# Side-chain substitutions in a minibinder against a bacterial helix-turn-helix regulator

The target is a bacterial helix-turn-helix transcriptional regulator.

Target sequence: MKEGTVELPGNCRLTSNYDVLQWDVREGCEVRQILDRIADKWSLLVIALLDKRTMRFAELLRSIEGVSKRMLTTTLRQLERDGIVERTVYPTVPPKVEYNLTPLGNSLHETVQALVIWTEANQAKIAEARSRYETRQGEGV

Starting binder sequence: MSPLERLMEVIKVALKEAVKQGMTFEEAMDLVDDIVWDFYMEEVEEEEVSEEDEEEAEEILSIARILFRKYFKEEEAEKAKNQ

Computed backbone of the complex, before any changes:
């Protein structure tokens, strides 16, 4: 008899431990699907940029090097659909469209900030590891 | 009136006002980007905006650049007349 799952109704987390391997087997668990939508590079950058500020599309576009208009639009749509970003359309002339984090988005931003802080602290270590990897690849030639 | 014709009317009105407010070309094009890509936020049924939608949007932006220069000249002429 295999004890592959623990029943946590509407919850993906075990009482004492979390188990990433349980995400796809627990009924009603959508953690993986949610992460697939929100833990990509464009989503994380949008969330980081909207910290305590409201931005327009063109401002976000200029602030994220390498993002296309098409990809930024797709990202903003997904974040709005998940209740993380709010889009506000003001019926002025000219019209104004602004984006900001929702309360749920602000909560997620705390996690994104921790990831950014970790990244900033470790960028030199990562760069050195990448350099060592590239050197090994060259030695095999 | 098609959704695209409505979008163009919104852009025309917005650009005339941008010129009156003294927006630079760059500011006006940012405004048009905001408007155009908000349209694709609402009008695209698929989860992703397609490459064809992007090409369409860039054509609209090309037209908007021409319209801004036209309205800018018209506003300059009107100001000169009132001096």
């Amino acid at each position: 008899m295999k004890e592959g799952t623990v029943e946590l109704p509407g919850n993906c987390r075990l009482t004492s431990n979390y188990d990433v391997l349980q995400w796809d087997v627990r009924e009603g668990c959508e953690v993986r699907q949610i992460l697939d939508r929100i833990a990509d590079k464009w989503s994380l950058l949008v969330i980081a940029l909207l910290d305590k500020r409201t931005m327009r599309f063109a401002e976000l576009l200029r602030s994220i090097e390498g993002v296309s208009k098409r990809m930024l639009t797709t990202t903003l749509r997904q974040l709005e659909r998940d209740g993380i970003v709010e889009r506000t359309v003001y019926p002025t002339v000219p019209p104004k469209v602004e984006y900001n984090l929702t309360p749920l988005g602000n909560s997620l931003h705390e996690t994104v900030q921790a990831l950014v802080i970790w990244t900033e602290a470790n960028q030199a270590k990562i760069a050195e590891a990448r350099s060592r990897y590239e050197t090994r690849q060259g030695e095999g030639v | 009136m098609s959704p695209l014709e409505r979008l163009m009317e919104v852009i025309k009105v917005a650009l005339k006002e941008a010129v009156k407010q003294g927006m630079t070309f760059e500011e006006a094009m940012d405004l048009v980007d905001d408007i155009v890509w908000d349209f694709y936020m609402e009008e695209v049924e698929e989860e992703e905006v397609s490459e064809e939608d992007e090409e369409e949007a860039e054509e609209i932006l090309s037209i908007a650049r021409i319209l801004f220069r036209k309205y800018f000249k018209e506003e300059e002429a009107e100001k000169a007349k009132n001096q």

All structures and outcomes below come from computational prediction rather than measurement, and real binding may differ.

## Helix 3 and the end of helix 2

The first variant, E54Y, ranks far lower than the starting design. Glu54, in binder helix 3, lies against the target's Arg70 and forms a salt bridge with it. With tyrosine there, the binder can no longer be placed reliably on the target. The likely cause is that a bulky, neutral ring cannot replace a carboxylate beside this positively charged surface.

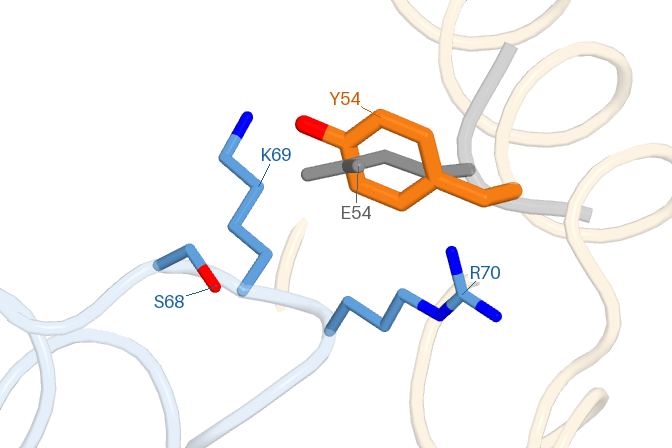
The E54Y substitution near target Ser68, Lys69 and Arg70, with the old side chain in gray, the new one in orange and target residues in blue. Throughout, dashed lines are the polar contacts of just the one model drawn; some don't hold up in repeat predictions, and the text doesn't count them.

M41L is predicted to boost binding and becomes the current lead. Met41, in binder helix 2, contacts target Thr73, Leu76, Arg77 and Arg87, and its backbone hydrogen-bonds to Arg77. Leucine keeps the packing against Leu76 and both arginines and reaches Tyr99, while giving up Thr73 and the hydrogen bond. A branched hydrophobic side chain plausibly suits a site lined by leucine and arginine stems, but this exchange of contacts does not establish why it ranks higher.

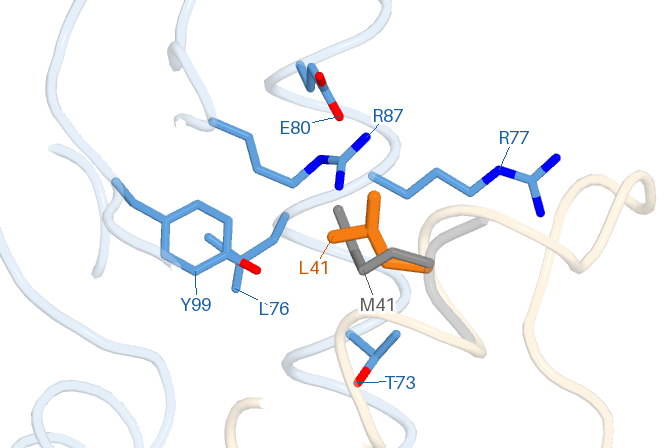
The M41L substitution with target Thr73, Leu76, Arg77, Glu80, Arg87 and Tyr99.

The double substitution Y40S/E51Y is computed to be strongly unfavorable. In the current lead, Tyr40 of helix 2 only grazes target Thr73, and Glu51 of helix 3 only grazes Arg70, yet the variant has no dependable binding arrangement. Such light contacts do not explain the result. Lost charge near Arg70 or altered packing within the binder could contribute, and neither substitution can be singled out.

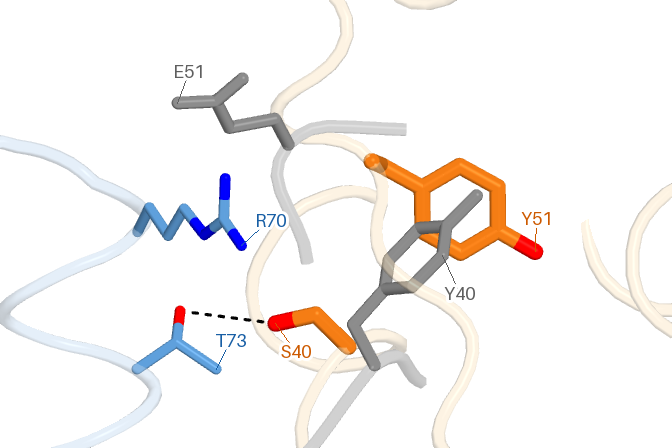
The Y40S/E51Y substitutions with target Arg70 and Thr73.

With E54R, the design ranks far below the current lead. Binder Glu54 rests against target Arg70, and arginine in its place leaves the complex poorly defined. Repulsion from Arg70 and the adjacent Lys69 is a reasonable inference. Taken with the tyrosine variant, this suggests that the position needs its negative charge, and that a large side chain alone is insufficient.

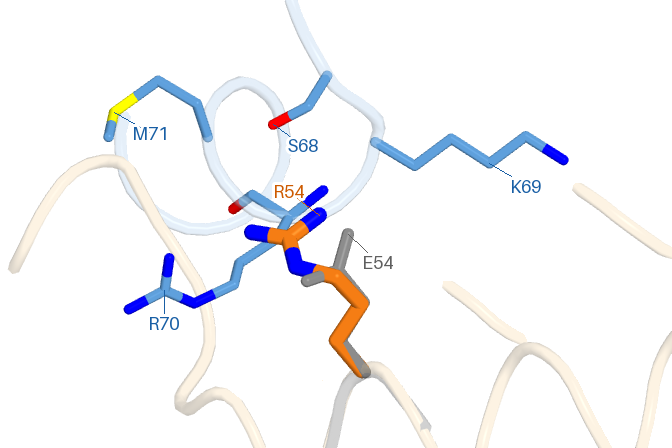
The E54R substitution, overlaid on the earlier design's pose, with target Ser68, Lys69, Arg70 and Met71.

L61A yields a better predicted binder and is carried forward. Leu61, in helix 3, has only a marginal contact with target Lys69, and alanine makes no persistent contact with the target. The interface contacts therefore do not account for the gain. Alanine favors helix formation, and trimming a hydrophobic group near a charged patch may help, but both explanations are conjectural.

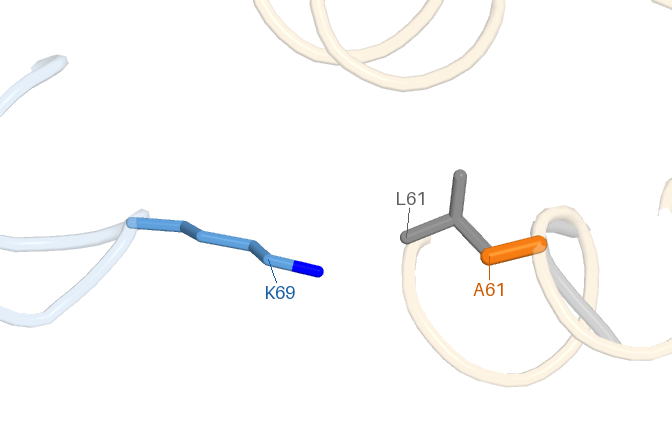
The L61A substitution with target Lys69.

## The center of helix 2 and the following loop

D34Y is predicted to diminish binding sharply. Asp34, in binder helix 2, forms a salt bridge with target Arg56 and hydrogen-bonds to the backbone of Phe57 and Ala58. A short carboxylate is well suited to accepting hydrogen bonds from backbone amides at the start of a helix. Tyrosine has neither the charge nor the compact shape for this role, which probably explains why the variant finds no convincing position on the target.

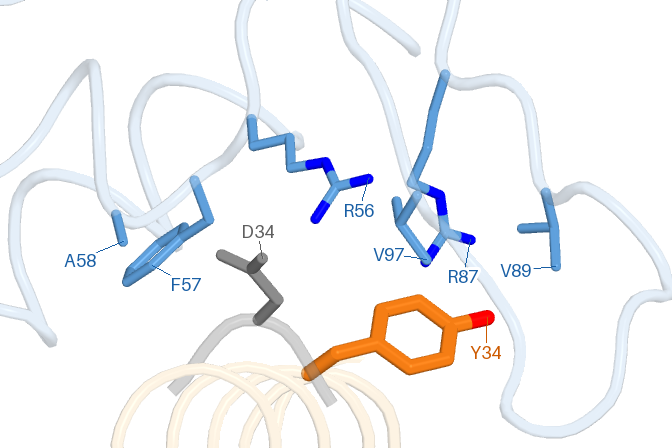
The D34Y substitution with target Arg56, Phe57, Ala58, Arg87, Val89 and Val97.

The S50Y variant ranks lower than the current lead. Ser50 lies in the binder loop between helices 2 and 3, where it brushes target Arg70, and tyrosine does no more than that. The contacts offer no explanation for the decline. Serine often caps the beginning of a helix, so the cost may arise within the binder.

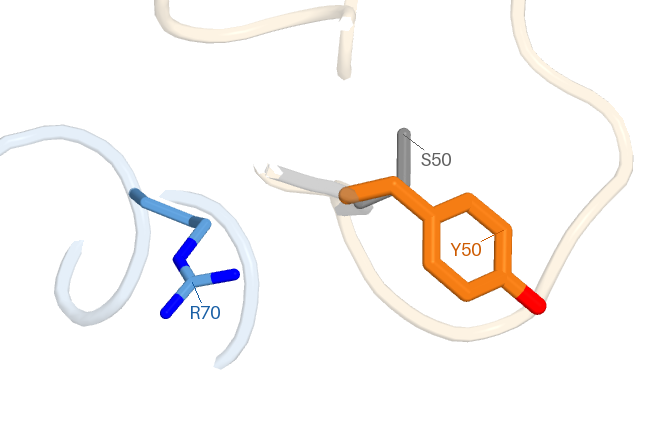
The S50Y substitution with target Arg70.

W37Q gives a much poorer predicted binder. The indole of Trp37, in helix 2, lies among target Phe57, Lys69, Arg70 and Thr73, where its broad face can meet both an aromatic ring and the aliphatic parts of basic side chains. With glutamine, the placement of the binder becomes uncertain. The smaller, polar side chain presumably cannot cover this surface.

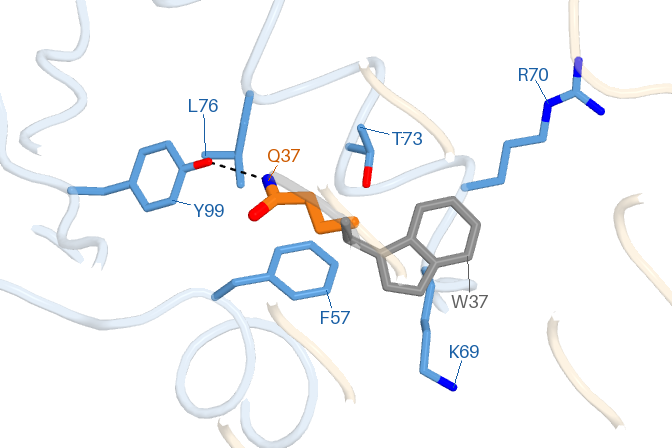
The W37Q substitution with target Phe57, Lys69, Arg70, Thr73, Leu76 and Tyr99.

The substitution D38L is also computed to be highly unfavorable. One helical turn beyond Asp34, binder Asp38 forms a salt bridge with Arg87 and contacts Val97, both on target strands. Leucine might seem a suitable neighbor for valine, but no reliable complex emerges. This suggests that pairing with the arginine matters more than additional hydrophobic surface.

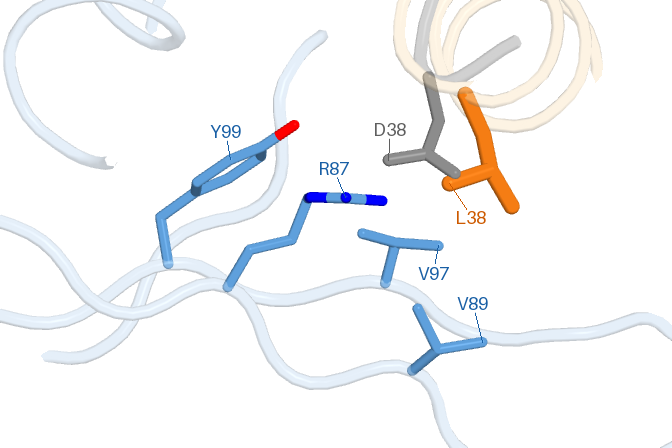
The D38L substitution with target Arg87, Val89, Val97 and Tyr99.

## Helix 1 and the adjoining face of helix 2

The pair V10A/W37Q ranks far lower than the current lead. Val10, in helix 1, lightly contacts target Pro95, whereas alanine has no lasting contact. Gln37 retains Phe57 and Thr73 and hydrogen-bonds to target Tyr99, but loses tryptophan's contacts with Lys69 and Arg70.

The binder also settles in a different position. Its Gln21 hydrogen-bonds to the backbone of target Val93, and its Val36 and Tyr40 meet Lys69. Meanwhile, binder Asp34 loses its hydrogen bonds to the Phe57 and Ala58 backbone, and Ile35 leaves Pro95. The new contacts apparently do not compensate. W37Q alone is enough to cause a large decline, so the effect of V10A remains unclear.

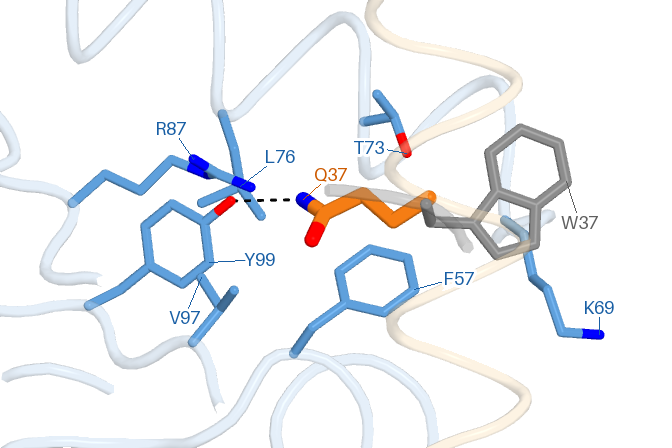
The W37Q substitution in the V10A/W37Q variant, with target Phe57, Lys69, Thr73, Leu76, Arg87, Val97 and Tyr99.

For D34P, the prediction is a severe loss of binding. Proline removes the binder carboxylate that engages target Arg56 and the backbone of Phe57 and Ala58, and no well-defined complex remains. It may also distort helix 2, since it lacks an amide hydrogen. Because tyrosine fares similarly, however, the simplest shared explanation is the loss of aspartate's polar interactions.

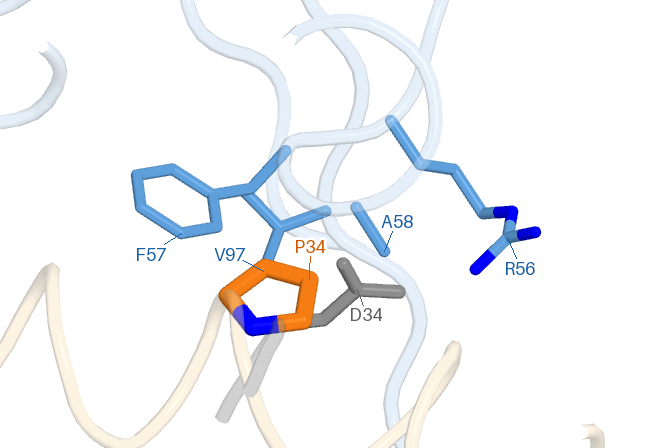
The D34P substitution, overlaid on the earlier design's pose, with target Arg56, Phe57, Ala58 and Val97.

D30V produces a far poorer predicted binder. Asp30, early in helix 2, sits against target Ala58 and forms a salt bridge with Arg62. Valine only skims these residues, and binder Asp34 also loses its hydrogen bond to the Phe57 backbone. Asp30 thus appears both to supply a charge pair and to help hold the next turn of the helix in place.

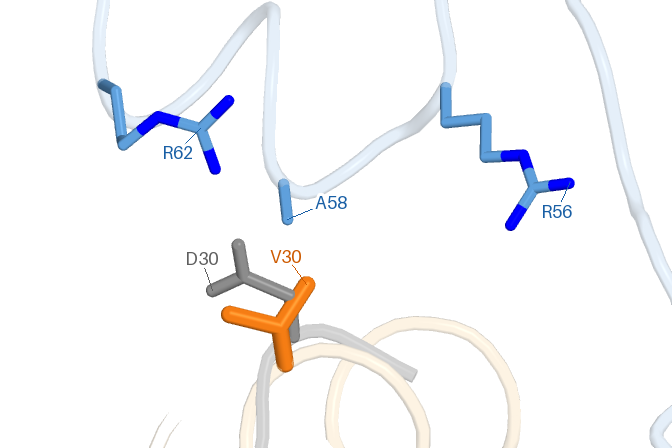
The D30V substitution with target Arg56, Ala58 and Arg62.

Combining D30Q/D38Y is computed to be very unfavorable. The substitutions remove the binder's charge pairing with target Arg62 at position 30 and with Arg87 at position 38, and the contacts with Ala58 and Val97 can no longer be assessed because the docking is unreliable. Glutamine and tyrosine can form hydrogen bonds, but neither is negatively charged. The result agrees with the single substitutions at these positions, although it cannot be apportioned between them.

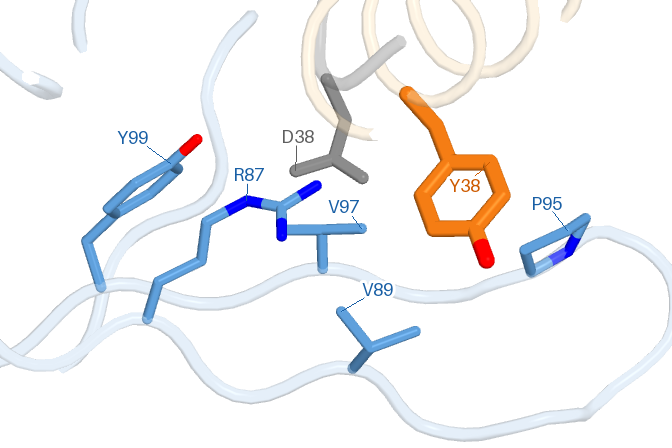
The D38Y substitution in the D30Q/D38Y variant, with target Arg87, Val89, Pro95, Val97 and Tyr99.

## The loops and the helical contacts between them

A14S/V49I ranks higher, and both substitutions enter the current lead. In helix 1, Ser14 contacts target Pro94 just as alanine does. In the loop after helix 2, Ile49 preserves valine's packing against target Arg70 and Thr73 and its backbone hydrogen bond to Arg70, but loses the one to Thr74. Nearby, binder Glu47 gains a salt bridge with Arg81. The larger isoleucine may adjust the loop in a way that favors this pairing, but neither substitution is tested alone, so the gain belongs to the pair.

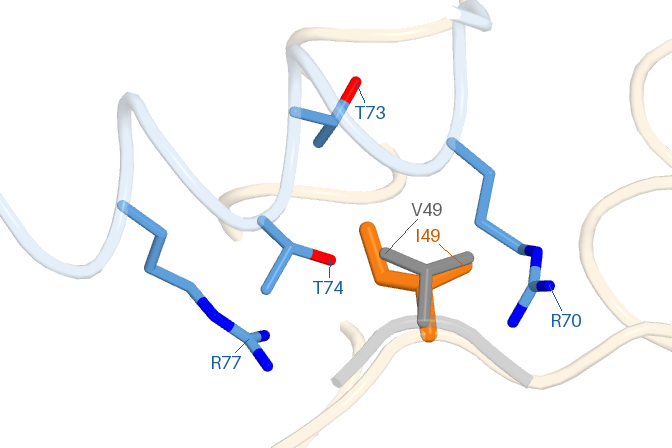
The V49I substitution in the A14S/V49I variant, with target Arg70, Thr73, Thr74 and Arg77.

W37Y is predicted to diminish binding greatly. Tyrosine keeps the contacts of binder Trp37 with target Phe57 and Lys69, but not those with Arg70 and Thr73. Its neighbors in helix 2 are affected too: Asp33 no longer packs against Phe57 and Lys69, and Leu41 parts from Leu76. Considered alongside glutamine, this implies that the site depends on the full breadth of the indole, and that aromatic character alone is not enough.

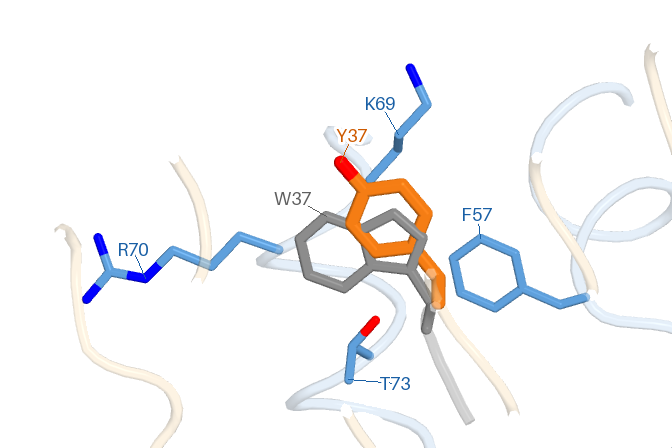
The W37Y substitution with target Phe57, Lys69, Arg70 and Thr73.

M23W leaves the ranking essentially unchanged and is not retained. Met23, in the loop between binder helices 1 and 2, makes a glancing contact with target Pro94, which tryptophan turns into firmer packing. Aromatic rings often stack well against proline, but this additional contact, probably peripheral, brings no evident benefit.

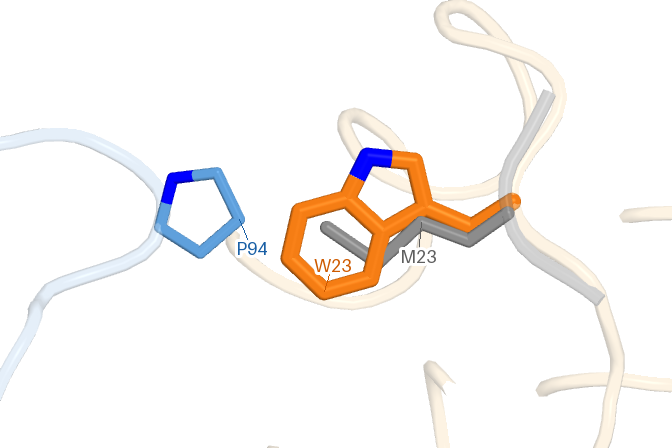
The M23W substitution with target Pro94.

The D33S variant is computed to be about neutral, and the current lead stands. Asp33, in helix 2, contacts target Phe57 and Lys69 and forms a salt bridge with the lysine, whereas serine keeps only a faint contact with Phe57. Salt bridges evidently differ in importance. This one may be dispensable because binder Glu58 can also pair with Lys69.

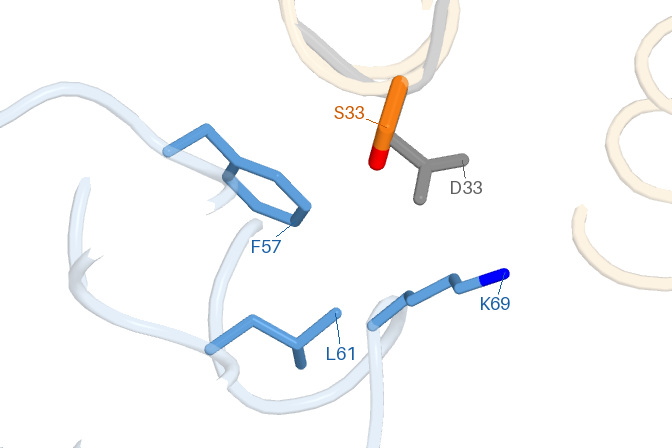
The D33S substitution with target Phe57, Leu61 and Lys69.

The reversion L41M ranks about level with the current lead, so leucine stays. In this background, binder Leu41 contacts target Thr73, Leu76, Arg77 and Arg87. Methionine keeps all of these and adds Tyr99, while binder Glu47 loses its backbone hydrogen bond to Arg77. Leucine's earlier advantage therefore seems to depend on the surrounding sequence, with either hydrophobic side chain able to occupy the site.

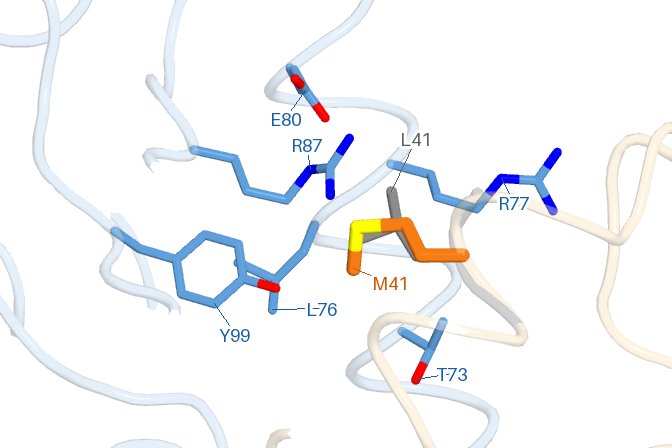
The L41M substitution with target Thr73, Leu76, Arg77, Glu80, Arg87 and Tyr99.

## The complete interface

The best design overall carries A14S/M41L/V49I/L61A. It ranks far higher than the starting design, and its interface is predicted with confidence.

Final binder sequence: MSPLERLMEVIKVSLKEAVKQGMTFEEAMDLVDDIVWDFYLEEVEEEEISEEDEEEAEEIASIARILFRKYFKEEEAEKAKNQ

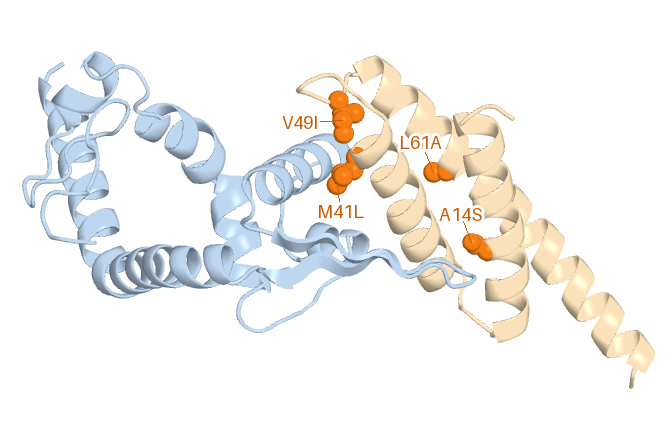
The whole final complex, with the target in pale blue, the binder in pale orange and the side chains that differ from the start as orange spheres.

The predictions favor a binder that meets this arginine- and lysine-rich surface with well-placed acidic residues around a large aromatic anchor. Helix 2 carries most of the interface. Its Trp37 spans target Phe57, Lys69, Arg70 and Thr73, and position 41 supplies leucine or methionine beside Leu76. Binder Asp30 pairs with Arg62, Asp34 with Arg56 and the Phe57 and Ala58 backbone, and Asp38 with Arg87. Helix 3 adds Glu54 against target Arg70.

At the margins, the favored design has isoleucine at loop position 49, accompanied by serine at 14, and a small residue at 61. Binder Glu42 and Glu47 pair with target Arg87 and Arg81, while Glu17, Leu31 and Ile35 cover the loop from Val93 to Pro95, although these binder positions are untested. Positions 23 and 33 tolerate the substitutions examined.

The predictions argue against shrinking Trp37, even to tyrosine, and against removing the negative charge at binder positions 30, 34, 38 or 54. They also disfavor tyrosine at position 50 and the combination Y40S/E51Y, so a residue with little target contact should not be assumed free to change.